Target, a BlaI/MecI/CopY family transcriptional regulator: MERQERQERPRREPRPRRRGQGELESQVLAALHAAPGPVGAAWVQERVGGDLAYTTVMTILTRLLAKGAVTRERAGRSFLWRSAADEAGLAALRMRKVLDGERDREAVLASFVTTLSADDERLLRDLLGEAGDGTATEA

Starting design, a 74-residue minibinder: SEEERERTKKELITAQKELPQAKRQYAEGESELAQAKEDGDEDKVAELKEVLRENLEFQDLIISDIRKAKEALA

The site on the target had a helical part (Y54, T55, T56, M58, T59, T62 and R63, preceded by loop residue A53) and a strand part (R72, R74, S78 and F79, with R77 in a loop). Every structure, contact and binding outcome here came from computation, and nothing was measured.

From the binder's first helix, E18 formed a salt bridge with target R77, Q25 lay against target Y54, and E32 hydrogen-bonded to target T55. From its second helix, E47 and E54 paired with target R63 and R72, respectively, and V51 met target M58. Further along, binder F58, L61, I62 and D65 gathered around target R77.

## Mutant 1: G29N

Binder G29, in the first helix, only grazed target T55. For the G29N mutant, binding was expected to be weaker than that of the starting design, which remained the running best. The complex could not be modelled reliably, so the new contacts were unknown. Glycine has no side chain, and it may have allowed a close approach that asparagine obstructed.

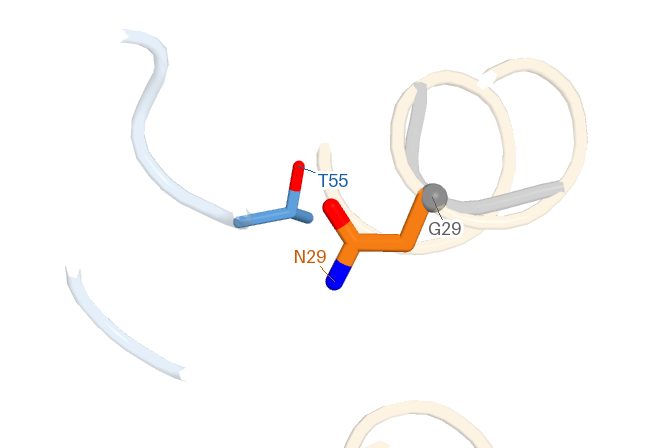
G29N laid onto the earlier design's pose near target T55, with the old residue in gray, the new one in orange and the target's residues in blue. In every panel, a dashed line is a polar contact in that particular model; the description keeps to bonds found in a majority of the models.

## Mutant 2: G29E

The same glycine beside target T55 was changed through G29E, and predicted affinity fell sharply. Again, no dependable placement emerged. Both substitutions were consistent with a shortage of room, and the greater loss with glutamate may have reflected its length or the cost of burying a charge.

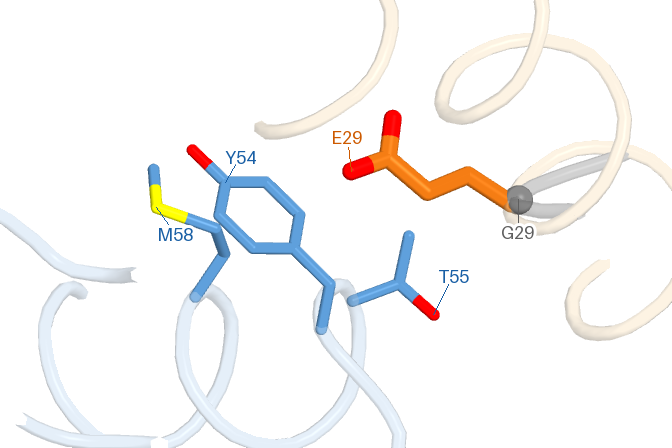
G29E laid onto the earlier design's pose, with target Y54, T55 and M58.

## Mutant 3: A15R

Binder A15, in the first helix, had only marginal contact with target R77. A15R likely made the design a far looser binder than the running best. Its position on the target became uncertain. A long, positive side chain could have crowded and repelled the target arginine, which was otherwise paired with acidic binder residues.

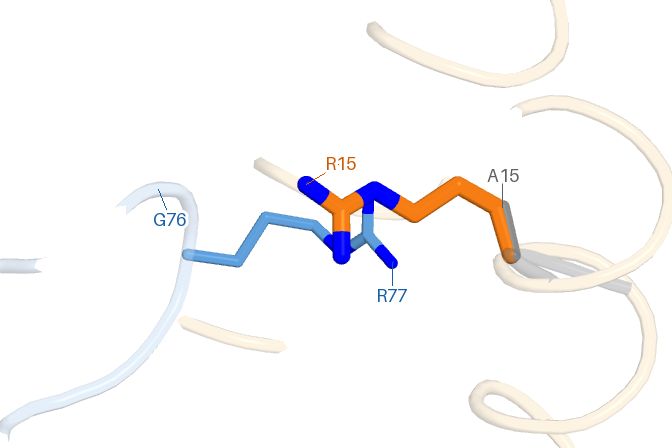
A15R overlaid on the earlier design's pose, beside target G76 and R77.

## Mutant 4: L61N

Binder L61, in the second helix, rested against target R77. After L61N, the computed affinity was lower. The asparagine scarcely reached R77. An arginine offers a hydrocarbon stem as well as a charged tip, and a polar amide was probably a poorer neighbour for that nonpolar surface than leucine.

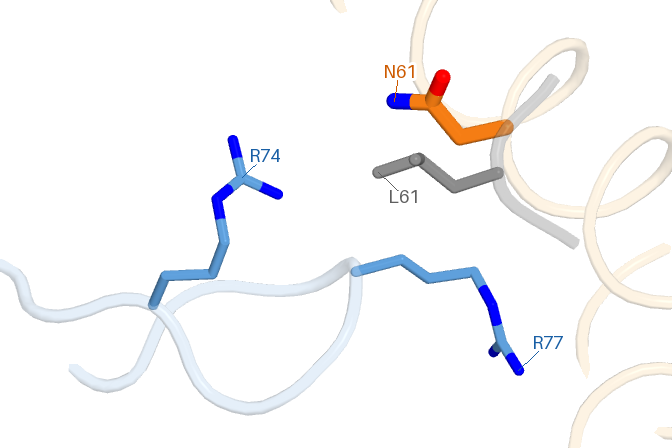
L61N, shown with target R74 and R77.

## Mutant 5: I62Y

Binder I62, next along the second helix, also leaned on target R77. Modelled binding after I62Y deteriorated greatly. No trustworthy bound arrangement was found, leaving the cause open, though the tyrosine ring may have been too bulky for the space around the arginine.

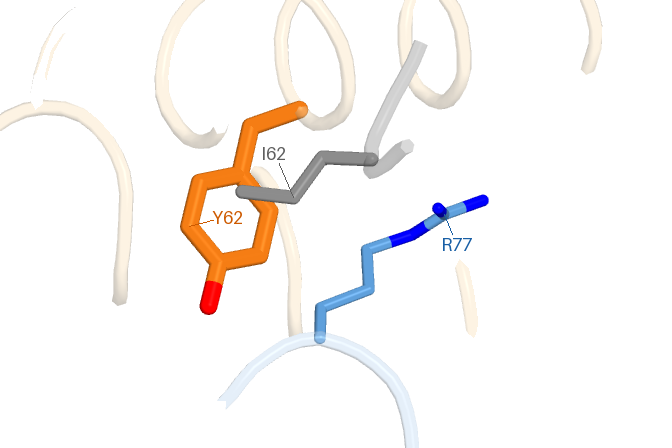
I62Y, shown with target R77.

## Mutant 6: I62Q

I62Q exchanged the same isoleucine, next to target R77, for glutamine. With this mutation introduced, the predicted verdict for binding was severe impairment. The model was too uncertain to assign contacts. Glutamine and tyrosine both reach further than isoleucine and lack its branch near the backbone, which suggested that shape mattered here.

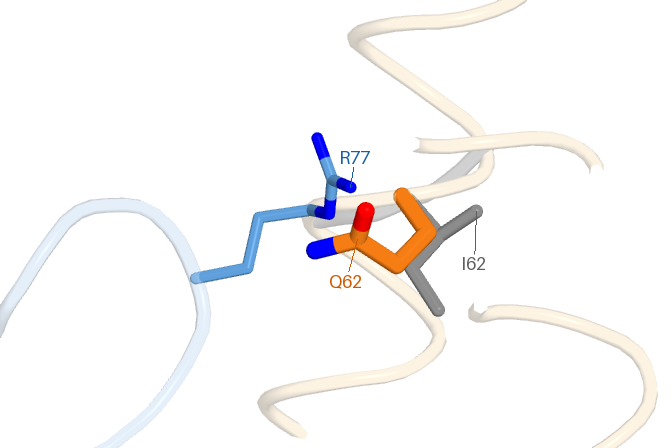
I62Q laid onto the earlier design's pose, next to target R77.

## Mutant 7: D65H

Binder D65, in the second helix, formed a salt bridge with target R77. For the D65H mutant, binding was expected to be far weaker than the running best's. The mutant could not be placed with confidence. Histidine cannot supply aspartate's negative charge, so loss of the ion pair was a plausible cause. The starting design was still the running best.

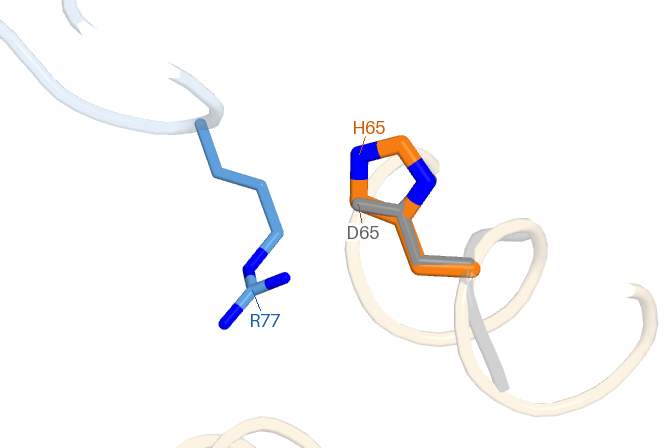
D65H overlaid on the earlier design's pose, with target R77.

## Mutant 8: Q25H

Binder Q25, in the first helix, lay against target Y54. The binder was modified through Q25H, and its predicted affinity rose. Histidine kept the contact with Y54, and binder E32 additionally settled against target T55. A flat, fairly rigid imidazole may have suited the tyrosine ring better than a flexible glutamine did. Q25H was carried forward in the new running best.

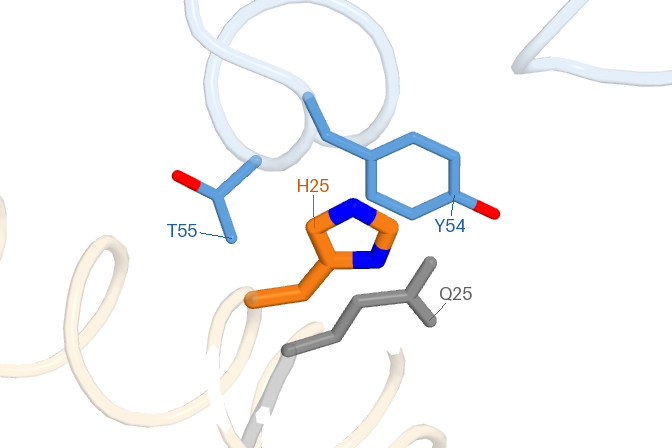
Q25H, shown with target Y54 and T55.

## Mutant 9: I62T

Binder I62 offered target R77 a purely nonpolar contact. I62T likely made the design a tighter binder than the running best. Threonine stayed against R77 and added a hydrogen bond to it, although binder E32 lost its extra packing with target T55.

Threonine is branched near the backbone like isoleucine, but is smaller and carries a hydroxyl. It probably supplied a polar partner within a space that tyrosine and glutamine, despite their own polar groups, could not fit. I62T joined Q25H in the running best.

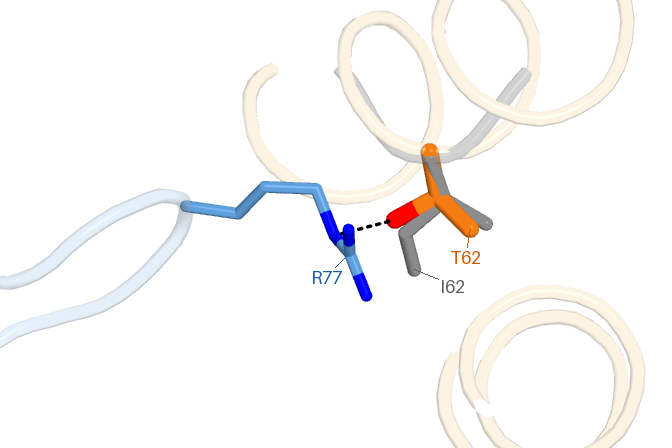
I62T beside target R77, with the old binder laid onto the new pose.

## Mutant 10: D65E

D65E lengthened the binder aspartate paired with target R77 by one methylene group. After this mutation, the computed affinity was about the same. Glutamate preserved the salt bridge and also pressed against the arginine. Together with D65H, this suggested that negative charge mattered more than exact length. The running best kept D65.

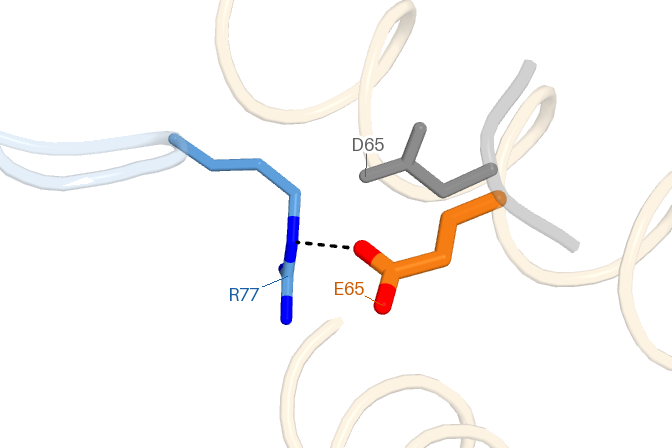
D65E, shown with target R77.

## Mutant 11: L61A

L61A trimmed the binder leucine resting on target R77 to a methyl side chain. Modelled binding remained comparable to the running best's. Alanine still made close contact with R77, so the full bulk of leucine appeared unnecessary. The loss with asparagine was therefore more plausibly due to its polarity, or its weaker preference for helices, than to its size. L61 was retained.

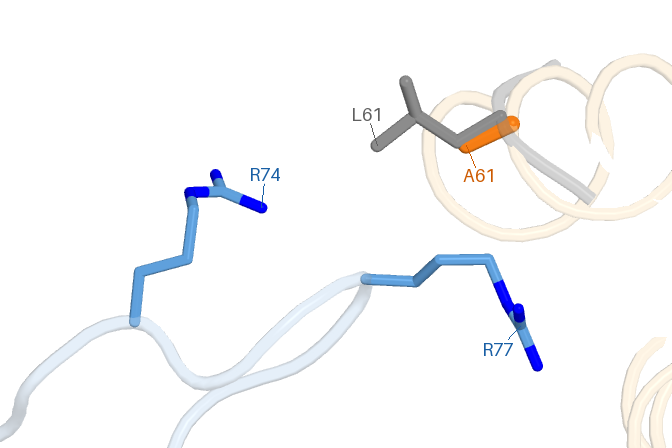
L61A, shown with target R74 and R77.

## Mutant 12: E32Y

Binder E32, in the first helix, hydrogen-bonded to target T55. With E32Y introduced, the predicted verdict for binding was a large impairment, and the mutation was dropped. No reliable complex was obtained. A carboxylate is a good acceptor for threonine hydroxyls, and a bulky, neutral tyrosine probably could not reproduce that arrangement.

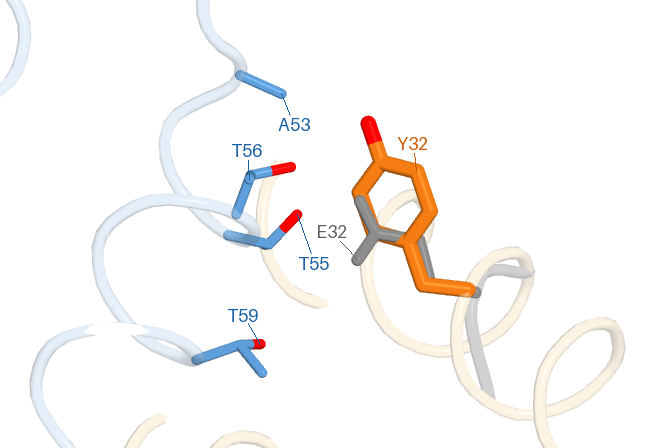
E32Y laid onto the earlier design's pose, with target A53, T55, T56 and T59.

## Mutant 13: E50I

In the running best, binder E50 on the second helix sat against the target's T62. For the E50I mutant, binding was expected to be stronger. Isoleucine touched the same residue, so the contacts alone did not explain the gain. It may have matched the threonine's methyl group better, or spared the cost of stripping water from an unpaired charge. E50I was carried forward with Q25H and I62T.

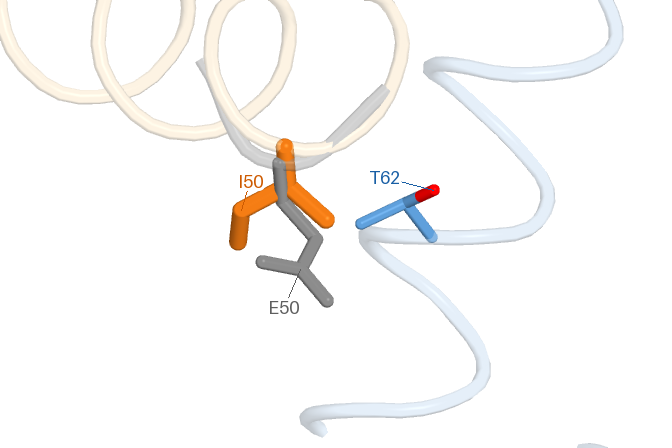
E50I, shown with the target's T62.

## Mutant 14: V51Q

Binder V51, in the second helix, nestled against target M58. The binder was altered through V51Q, and its predicted affinity fell steeply. How the mutant would sit on the target was unclear. Valine and methionine made a compact hydrophobic pair, which a longer, polar glutamine probably disrupted. V51 stayed.

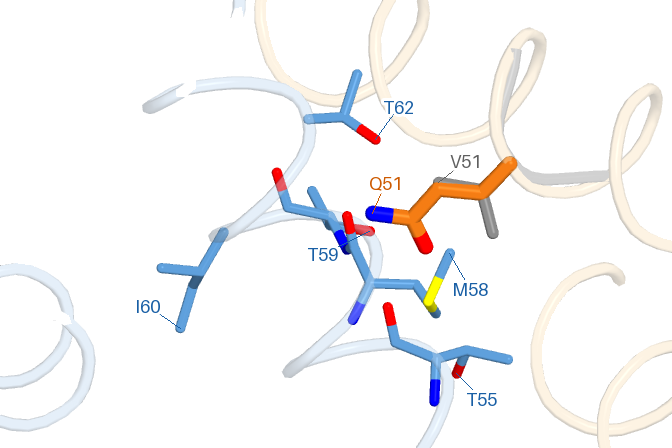
V51Q overlaid on the earlier design's pose, with target T55, M58, T59, I60 and T62.

## Mutant 15: E28L

Binder E28, in the first helix, lightly brushed target A53, Y54 and T55. E28L likely made the design a much looser binder than the running best. Leucine kept only a faint contact with T55, and a hydrogen bond that the running best made between binder E32 and target T56 disappeared. The mutation may have disturbed the seating of this part of the helix, although the contact changes were modest for so large a loss. E28 was kept.

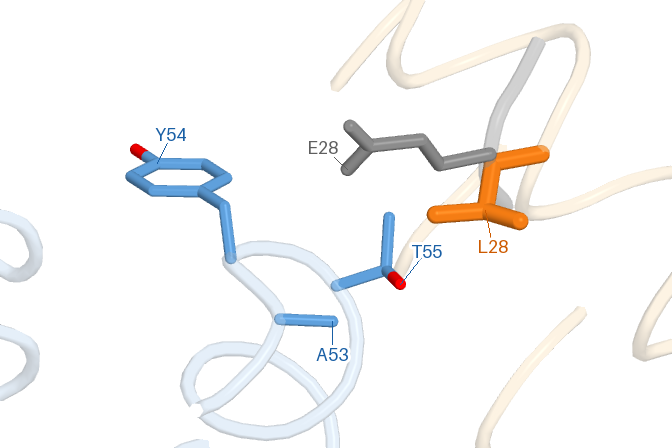
E28L, shown with target A53, Y54 and T55.

## Mutant 16: L48R

Binder L48, in the second helix, just reached target T59. After L48R, the computed affinity was far lower. Arginine gained a hydrogen bond to T59, so the contacts did not account for the result. Possible costs included partly burying its charge and adding a cation near an arginine-rich surface. The running best was unchanged.

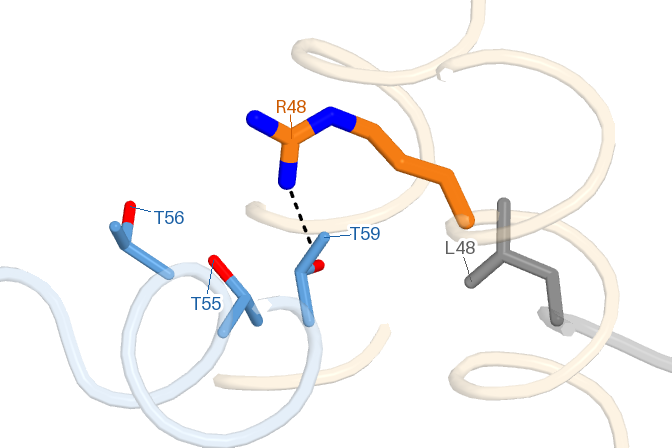
L48R, shown with target T55, T56 and T59.

## The resulting design

The best design overall combined Q25H, E50I and I62T. It was predicted to bind far better than the starting design, and its interface was modelled with confidence.

Final sequence: SEEERERTKKELITAQKELPQAKRHYAEGESELAQAKEDGDEDKVAELKIVLRENLEFQDLTISDIRKAKEALA

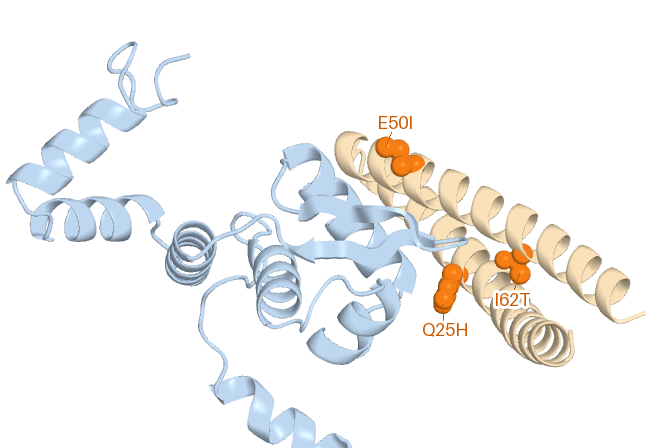
The whole final complex, with the target in pale blue, the binder in pale orange and the side chains changed by Q25H, E50I and I62T as orange spheres.

## What this target wants from a binder

The predictions favored surrounding target R77 with both acidic and nonpolar groups. Binder E18 and D65 supplied salt bridges, and glutamate served about equally at position 65. Binder F58 covered target R77 and S78, while position 61 accepted leucine or alanine. At binder position 62, the compact, hydrogen-bonding threonine did best among the residues tried.

Along the target helix, the predictions favored binder H25 against target Y54, and hydrophobic binder I50 and V51 against target T62 and M58, respectively. They also favored glutamate at binder position 32, bonding to target T55 and T56, and at nearby position 28. Binder E47 and E54 kept their salt bridges with target R63 and R72, but like binder E18 and F58 they were never varied, so their importance was inferred from contacts alone.

The predictions disfavored longer side chains at binder position 62, polar amides at 51 and 61, and replacing the acids at 28, 32 and 65 with leucine, tyrosine and histidine, respectively. Even lightly contacting binder positions were sensitive: the models favored keeping glycine at 29 and avoiding arginine at 15 and 48.